# Nanobody replacements against a Rhodobacterales arsenate reductase

The target is arsenate reductase from Rhodobacterales.

Target sequence: MKIFGLKNCDKCRAAKKALSAESIFDIKKNPIPTSILKEAYEKFGTALLNRNSTTWRALNLSERDQDQLSLMKKYPTLIKRPLIKTDDGRLFSGWNDRLKETIFS

Starting nanobody, numbered sequentially along its chain: QVQLVESGGALVQPGGSLRLSCAASGFTVRDYKMRWYRQAPGKEREWVAGMLPGTDATSYEDSVKGRFTISRDDARNTVYLQMNSLKPEDTAVYYCNVRIDTDYWGQGTQVTVSS

Modelled complex:
Amino acid sequence: MKIFGLKNCDKCRAAKKALSAESIFDIKKNPIPTSILKEAYEKFGTALLNRNSTTWRALNLSERDQDQLSLMKKYPTLIKRPLIKTDDGRLFSGWNDRLKETIFS
Amino acid sequence: QVQLVESGGALVQPGGSLRLSCAASGFTVRDYKMRWYRQAPGKEREWVAGMLPGTDATSYEDSVKGRFTISRDDARNTVYLQMNSLKPEDTAVYYCNVRIDTDYWGQGTQVTVSS
Repeated sequence: MKIFGLKNCDKCRAAKKALSAESIFDIKKNPIPTSILKEAYEKFGTALLNRNSTTWRALNLSERDQDQLSLMKKYPTLIKRPLIKTDDGRLFSGWNDRLKETIFS
Repeated sequence: QVQLVESGGALVQPGGSLRLSCAASGFTVRDYKMRWYRQAPGKEREWVAGMLPGTDATSYEDSVKGRFTISRDDARNTVYLQMNSLKPEDTAVYYCNVRIDTDYWGQGTQVTVSS
């Protein structure tokens, strides 16, 4: 079980508690593995990009038109939180009761 | 060969308690998501409880929350469902499940809650 996000993120903390995960992988302190980010982008597409972040709002139009995978590698706070990889290899973006039920059922 | 064998089903009065067992062979229960389902007569099989691999993280269907507890005994390779405050609507055949390459089911154990 791996939870990628930030320790000060409410949804990240809720996911950690519900899943009994040991820690949250802090995406500001350590780069998310490229293979995981690529897999997530293949699955979620543009929905993986957090356009509500202050990081996104600080980008100019030229920067916003760049390859989204490259942007998320350069600016990890653009990655929608939490990103969850279960032990069976499934990926989930965000946290809510429906997603929790899908993980456990 | 993957096998699941449920036991412990019985006739009990409303408000009673029962513990179901799911003895597993051919795999290690700690390494896989383990689930309980139930099927009442004429109804679809429904998910009841789940337990994630390698942790004690559990979740329950809303109607059983606070009354049912899934647990695991790694030494006996067995999963349990502790059922408390039983109600007539809990009457069903209870199934243990694991998904590996496909879904594996036990034969089920009958729980009947009646006065």

All structures and outcomes here are inferred from computer predictions, not measured.

## p.Lys33Thr/p.Pro53Ser/p.Asp101Pro

Q: The binder's Lys33 lies against target Phe104, hydrogen-bonds to the backbone of Ile103 and Ser105, and sits near the like-charged Arg90. Binder Pro53 grazes target Asp87, and binder Asp101 has no steady partner. What do these replacements do?

A: Computed binding is about level, so the starting design stays. Thr33 only brushes Phe104, Ser53 still grazes Asp87, and Pro101 stays unengaged. Binder Trp47 gains a backbone hydrogen bond to Phe104 and binder Thr55 meets target Met1, but binder Arg35 nears Arg90. Gains and losses may cancel.

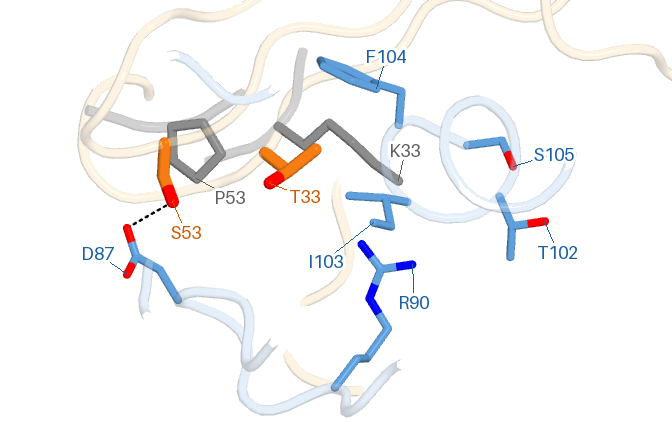
p.Lys33Thr/p.Pro53Ser near target Asp87, Arg90 and Phe104, with old side chains gray, new ones orange and target residues blue. Each close-up shows one of several predicted models, with close polar atoms joined by dashes; the discussion ignores those that don't recur across predictions.

## p.Pro53Arg/p.Thr58Pro/p.Ser59Asn

Q: In the binder's CDR2 loop, Pro53 skims target Asp87, Thr58 skims Phe104, and Ser59 rests on Phe104. How does this variant compare?

A: It underperforms the start in silico. Arg53 forms a salt bridge and backbone hydrogen bond with Asp87, Asn59 adds target Lys100, and Pro58 still skims Phe104. Binder Arg35 loses its hydrogen bond to target Ser105. The contacts give no clear explanation, though proline might strain the backbone.

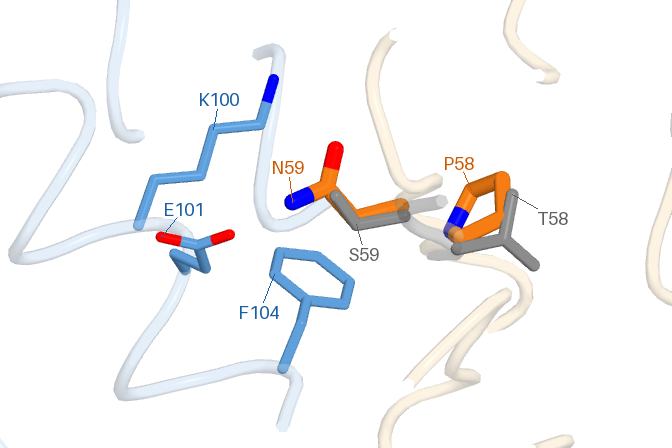
p.Ser59Asn/p.Thr58Pro beside target Lys100 and Phe104.

## p.Thr58Ala/p.Ser59Asp

Q: Binder Thr58 and Ser59 both border target Phe104, with Ser59 closer. What about alanine and aspartate here?

A: Predicted binding is stronger, making this the best design so far. Ala58 grazes Phe104, while Asp59 contacts both Phe104 and target Lys100, whose positive charge may suit it. Binder Arg35 again loses its hydrogen bond, so that loss alone cannot explain the previous result.

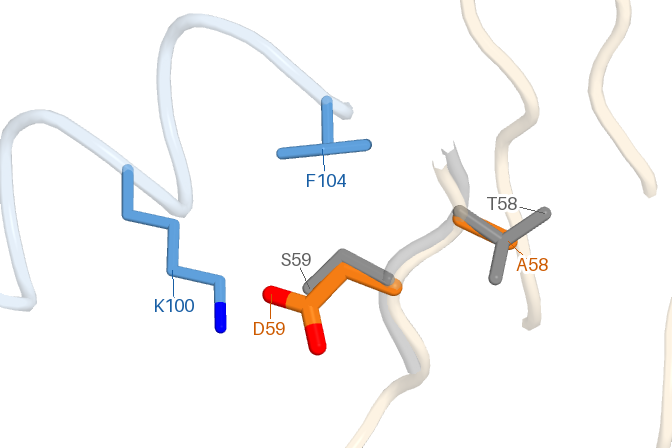
p.Ser59Asp/p.Thr58Ala beside target Lys100 and Phe104.

## p.Lys33Leu/p.Gly54Val

Q: Binder Lys33, in CDR1, touches target Phe104 and bonds to the backbone on either side, while Gly54 has no steady contact. What if both become hydrophobic?

A: Computed binding goes down, and the variant is dropped. Leu33 keeps Phe104 but sheds the hydrogen bonds and the like-charge pairing with target Arg90. Val54 meets target Asp87, and binder Pro53 reaches Asp88. Either the lost bonds or a greasy group beside a carboxylate could be responsible.

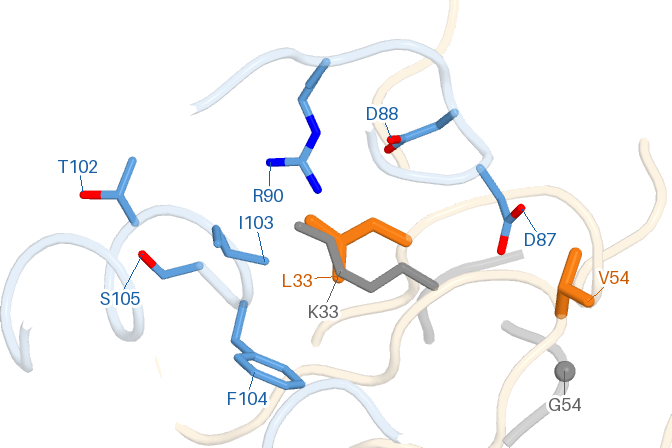
p.Lys33Leu/p.Gly54Val with target Asp87, Arg90 and Phe104.

## p.Pro53Ala/p.Gly54Val

Q: Binder Pro53 just reaches target Asp87, and Gly54 has no regular partner. How does this pairing fare?

A: The modelled interface deteriorates, so neither replacement is kept. Ala53 grazes Asp87, and Val54 again presses on it. Valine is common to both setbacks, suggesting that this loop needs glycine's small size or flexibility.

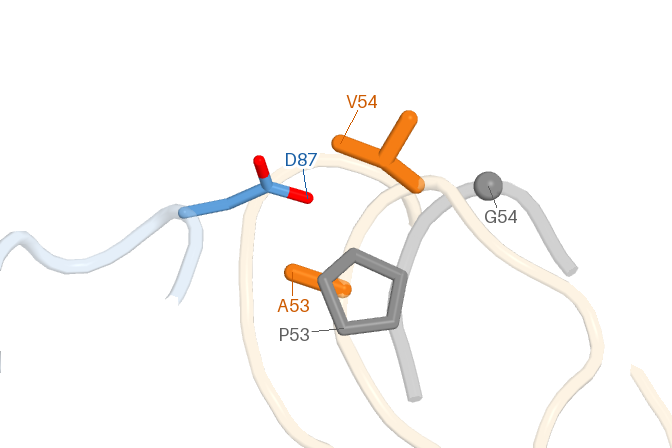
p.Pro53Ala/p.Gly54Val next to target Asp87.

## p.Gly50Tyr/p.Ala58Val

Q: Binder Gly50 and Ala58 each lightly touch target Phe104. What happens when both grow?

A: Predicted binding is far weaker than for the best design so far, and no reliable binding arrangement emerges. Tyrosine may take up space that Phe104 needs, though valine could contribute.

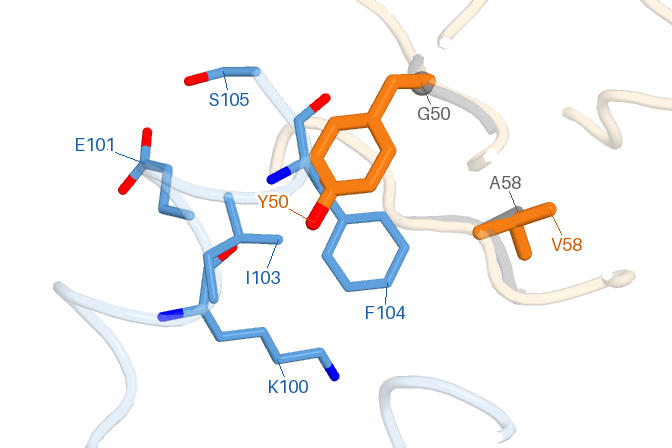
p.Gly50Tyr/p.Ala58Val laid onto the earlier design's pose, near target Phe104.

## p.Asp31Ala/p.Lys33Leu/p.Pro53Ala

Q: Binder Asp31 has no steady contact, Lys33 sits between target Phe104 and Arg90, and Pro53 grazes Asp87. What follows from replacing all three?

A: The modelled interface improves, and this becomes the best design so far. Leu33 rests on Phe104, Ala53 fits against target Asp87 and Asp88, and Ala31 brushes Asp88. Binder Trp47 gains a hydrogen bond to Phe104's backbone, while binder Asp59 leaves Lys100.

Removing a positive charge near Arg90 and a negative one near Asp88 may help, though no replacement is isolated. Leu33 and Ala53 each underperformed alongside Val54, which casts further suspicion on the valine.

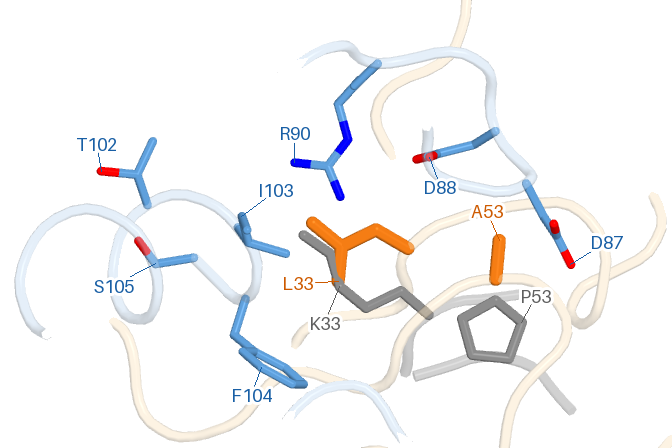
p.Lys33Leu/p.Pro53Ala with target Asp87, Asp88, Arg90 and Phe104.

## p.Ala31Gly/p.Leu33Asn

Q: Binder Ala31 brushes target Asp88, and Leu33 lies on Phe104. What do glycine and asparagine bring?

A: Computed binding goes down sharply, leaving the placement uncertain and the variant discarded. Polar asparagine probably covers the aromatic ring poorly, and glycine may loosen CDR1.

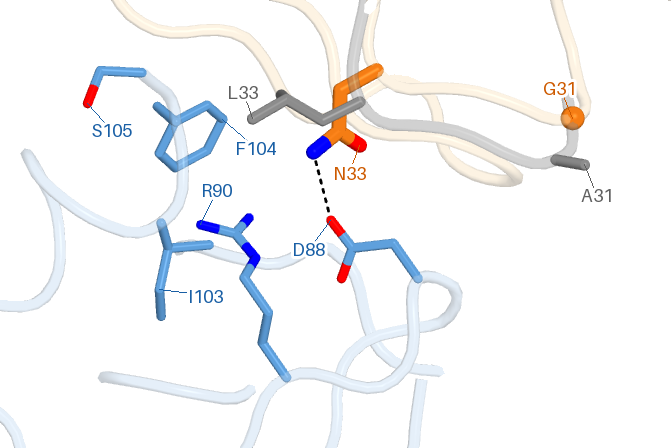
p.Leu33Asn/p.Ala31Gly near target Asp88 and Phe104.

## p.Tyr32Asn/p.Ala57Thr/p.Asp59Ala

Q: Binder Tyr32 skims target Asp88, Ala57 nestles against Leu19 and Phe104, and Asp59 touches Phe104. Where does this variant land?

A: It underperforms badly in silico, with no trustworthy pose, and is set aside. Threonine may be too bulky beside Leu19 and Phe104, but the other replacements could matter as much.

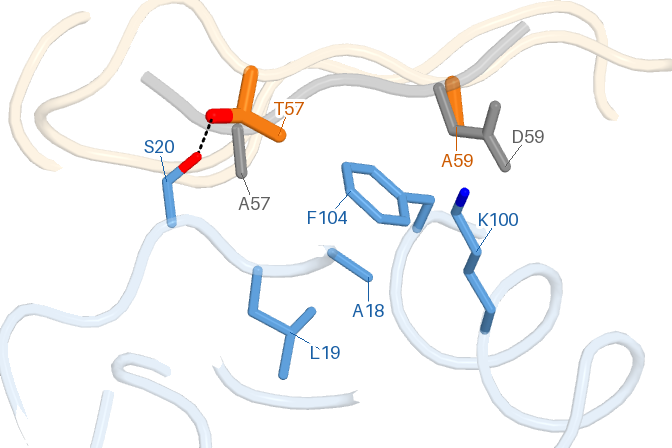
p.Ala57Thr/p.Asp59Ala near target Leu19 and Phe104.

## p.Arg35Leu/p.Asp59Tyr

Q: In the best design so far, binder Arg35 contacts target Ser105 and hydrogen-bonds to its backbone, while Asp59 borders Phe104. What if both charges go?

A: Predicted binding is much weaker, without a dependable pose, so both residues stay. Leucine's side chain cannot supply the hydrogen bond, and tyrosine may crowd Phe104.

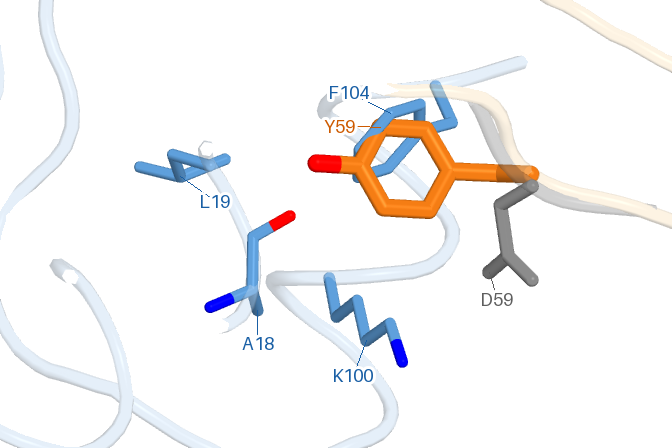
p.Asp59Tyr laid onto the earlier design's pose, beside target Lys100 and Phe104.

## p.Tyr32Asp/p.Arg35Ala/p.Gly50Tyr

Q: Binder Tyr32 grazes target Asp88, Arg35 holds Ser105, and Gly50 grazes Phe104. What is the combined effect?

A: The modelled interface deteriorates severely, and the variant, which cannot be placed confidently, is dropped. Asp32 might repel Asp88, Ala35 is probably too short to reach Ser105, and Tyr50 again risks crowding.

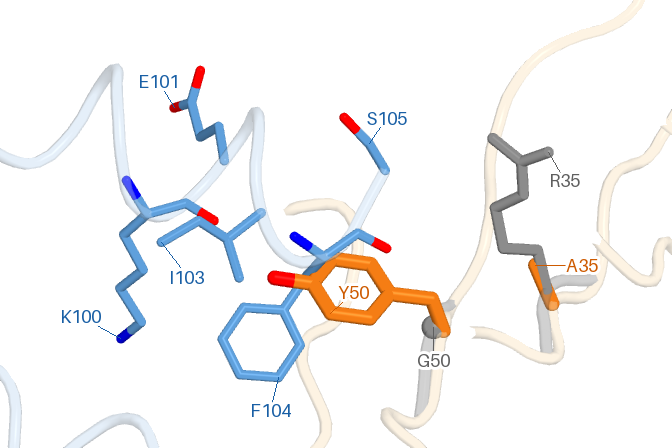
p.Gly50Tyr/p.Arg35Ala laid onto the earlier design's pose, near target Phe104 and Ser105.

## p.Leu33Lys/p.Gly50Ser/p.Ala57Val

Q: Binder Leu33, Gly50 and Ala57 surround target Phe104, with Ala57 also on Leu19. What happens when lysine returns and the other two grow a little?

A: Computed binding goes down steeply, with no settled pose, and nothing is kept. Earlier designs accommodated Lys33, so crowding by Ser50 or Val57 seems the likelier cause.

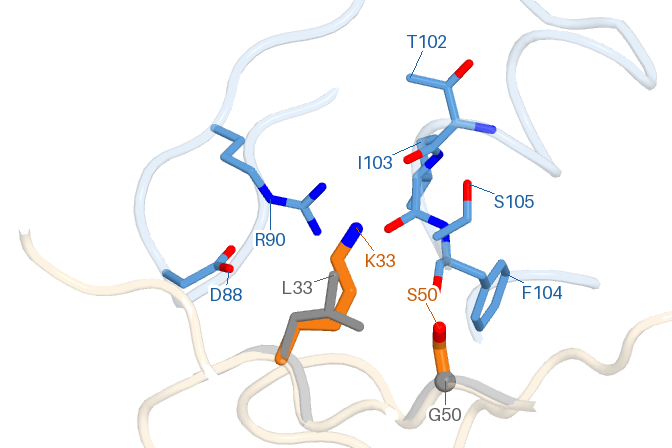
p.Leu33Lys/p.Gly50Ser laid onto the earlier design's pose, near target Arg90 and Phe104.

## p.Tyr32Gln/p.Leu33Phe/p.Thr55Ile

Q: Binder Tyr32 brushes target Asp88, Leu33 meets Phe104, and Thr55 lightly touches Met1, Leu19 and Ser20. How does this set perform?

A: It heavily underperforms in silico and is discarded, its pose uncertain. Phenylalanine may be too large beside Phe104, while isoleucine removes a hydroxyl near the target's backbone. Losing Tyr32 could also matter.

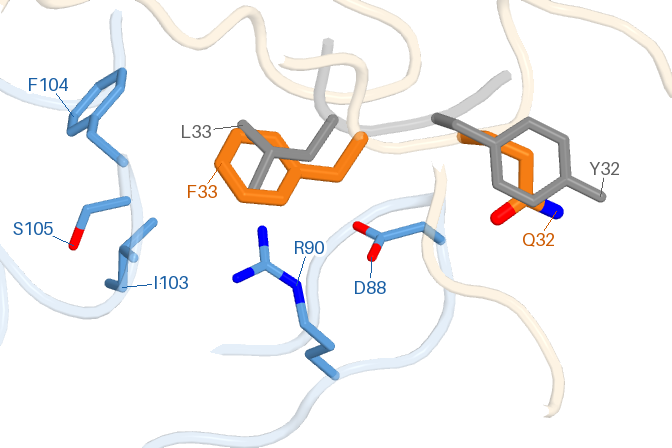
p.Leu33Phe/p.Tyr32Gln near target Asp88 and Phe104.

## p.Arg35Tyr/p.Asp59Leu

Q: Binder Arg35 bonds to target Ser105, and Asp59 flanks Phe104. What do tyrosine and leucine do there?

A: Predicted binding is far weaker, no convincing complex forms, and the variant is dropped. Ser105 ends the modelled chain, so its terminal carboxylate may favor arginine's charge, though Leu59 could share the blame.

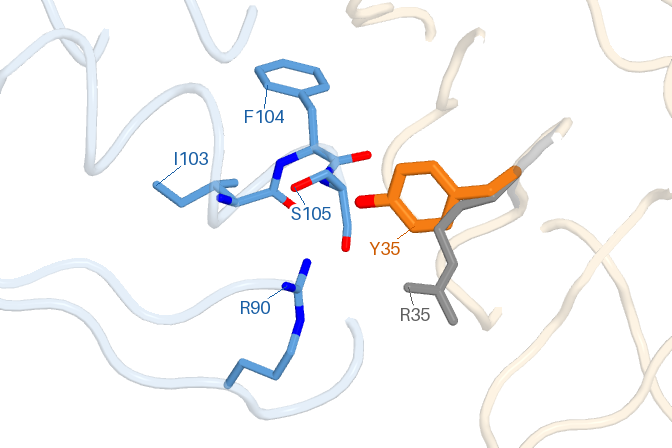
p.Arg35Tyr laid onto the earlier design's pose, near target Arg90 and Ser105.

## p.Gly54Tyr/p.Ala58Ser/p.Asp59Arg

Q: Binder Gly54 now grazes target Asp87, Ala58 grazes Phe104, and Asp59 rests on that ring. What comes of these replacements?

A: The modelled interface deteriorates greatly, so none is kept. Tyr54 presses on Asp87, Ser58 skims Phe104, and Arg59 contacts Phe104 and target Lys100, while binder Leu52 loses target Leu19. Bulk at 54 may displace CDR2, and arginine may repel Lys100.

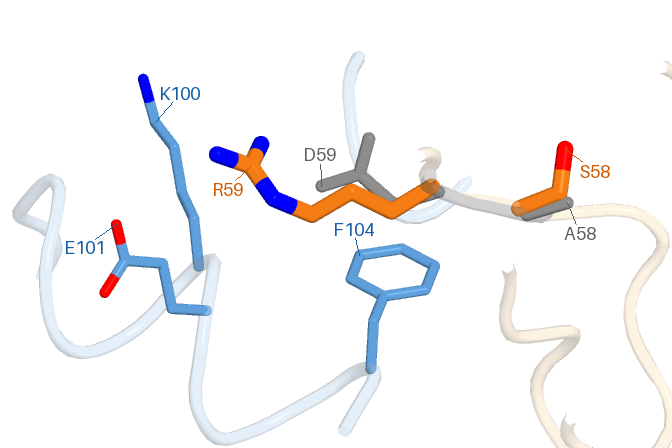
p.Asp59Arg/p.Ala58Ser beside target Lys100 and Phe104.

## p.Leu52Ala/p.Ala53Val

Q: Binder Leu52 spans target Leu19, Ile103 and Phe104, and Ala53 meets Asp87 and Asp88. What if one shrinks and the other grows?

A: Computed binding goes down a long way, with no reliable pose, and the variant is rejected. Alanine probably leaves the hydrophobic patch unfilled, and valine may fit poorly against the aspartates.

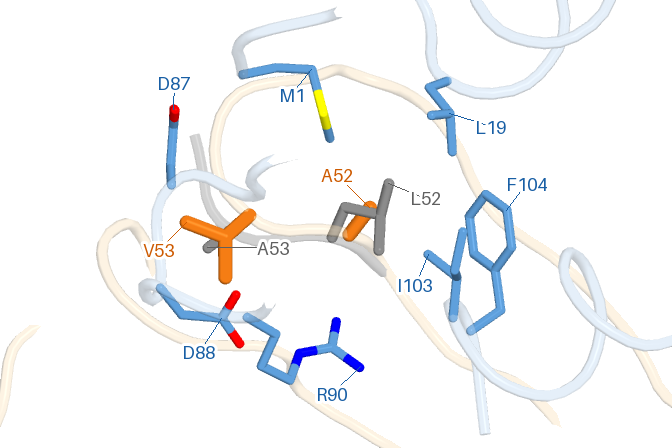
p.Leu52Ala/p.Ala53Val laid onto the earlier design's pose, near target Leu19, Asp87 and Phe104.

## p.Leu33Asn/p.Asp59Ser

Q: Binder Leu33 and Asp59 both contact target Phe104. How do asparagine and the original serine compare?

A: They underperform by a wide margin in silico, leaving the pose in doubt, and are dropped. The starting design accommodated Ser59, so suspicion falls mainly on Asn33, again a poor match for an aromatic ring.

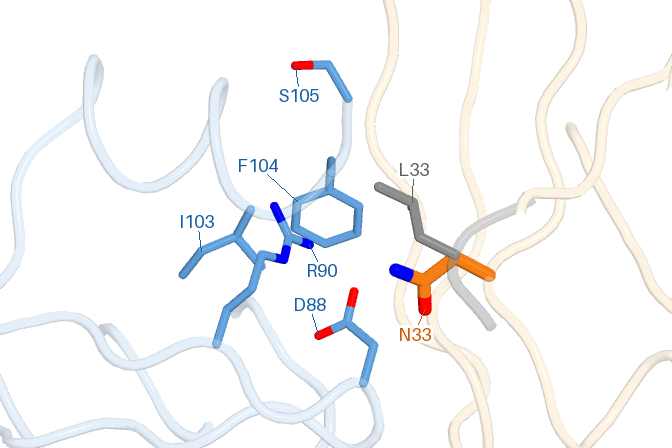
p.Leu33Asn near target Arg90 and Phe104.

## p.Asp56Gly/p.Arg99Lys/p.Thr102Pro

Q: The binder's Asp56 in CDR2, and its Arg99 and Thr102 in CDR3, have no steady target contacts. What does replacing them do?

A: Computed binding goes up, giving a new best design so far. Lys99 lies against target Arg90 despite their like charges, while Gly56 and Pro102 stay unengaged. Binder Thr55 gains a hydrogen bond to target Leu19's backbone and settles on Ser20. Glycine may free its neighbor to move, but the credit cannot be divided.

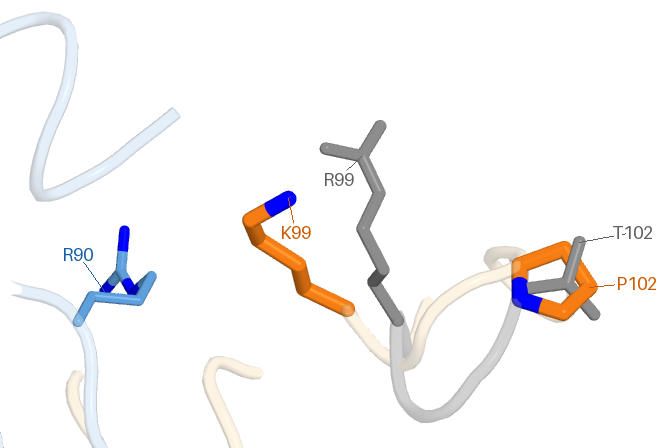
p.Arg99Lys/p.Thr102Pro near target Arg90.

## p.Leu33Gln/p.Leu52Phe

Q: Binder Leu33 touches target Phe104, and Leu52 touches Leu19, Ile103 and Phe104. What about glutamine and phenylalanine?

A: Predicted binding is much weaker, with no credible pose, so both leucines stay. Glutamine may cover the ring poorly, and phenylalanine may overfill the space that leucine fits.

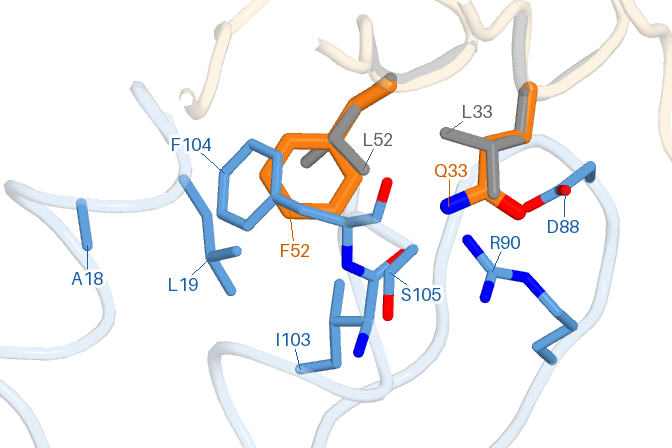
p.Leu33Gln/p.Leu52Phe laid onto the earlier design's pose, near target Leu19, Ile103 and Phe104.

## The final design and what the target wants

The best design overall carries p.Asp31Ala/p.Lys33Leu/p.Pro53Ala/p.Asp56Gly/p.Thr58Ala/p.Ser59Asp/p.Arg99Lys/p.Thr102Pro. It far outperforms the start in silico, with a confidently modelled interface.

Final sequence: QVQLVESGGALVQPGGSLRLSCAASGFTVRAYLMRWYRQAPGKEREWVAGMLAGTGAADYEDSVKGRFTISRDDARNTVYLQMNSLKPEDTAVYYCNVKIDPDYWGQGTQVTVSS

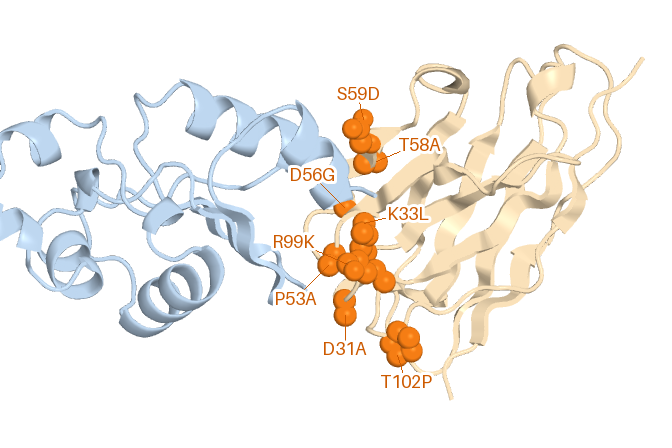
The whole final complex, with the target pale blue, the binder pale orange and side chains that differ from the start as orange spheres.

The predictions favor a close fit around target Phe104, supplied by binder Leu33, Trp47, Leu52, Ala57 and Asp59. They favor medium-sized aliphatic side chains at 33 and 52, the latter also covering target Leu19 and Ile103, and a short acidic one at 59, near Lys100. Binder Arg35, Trp47 and Thr55 add hydrogen bonds to the target backbone at Ser105, Phe104 and Leu19, respectively. At the edges, small Ala53 meets target Asp87 and Asp88, and Lys99 meets Arg90.

Most replacements were tested in groups, so the cautions are inferences. The predictions disfavor enlarging binder Gly50, Gly54 or Ala57, resizing Leu52, replacing Tyr32 or Arg35, and putting an amide or aromatic side chain at 33. Above all, they favor covering Phe104 without crowding it.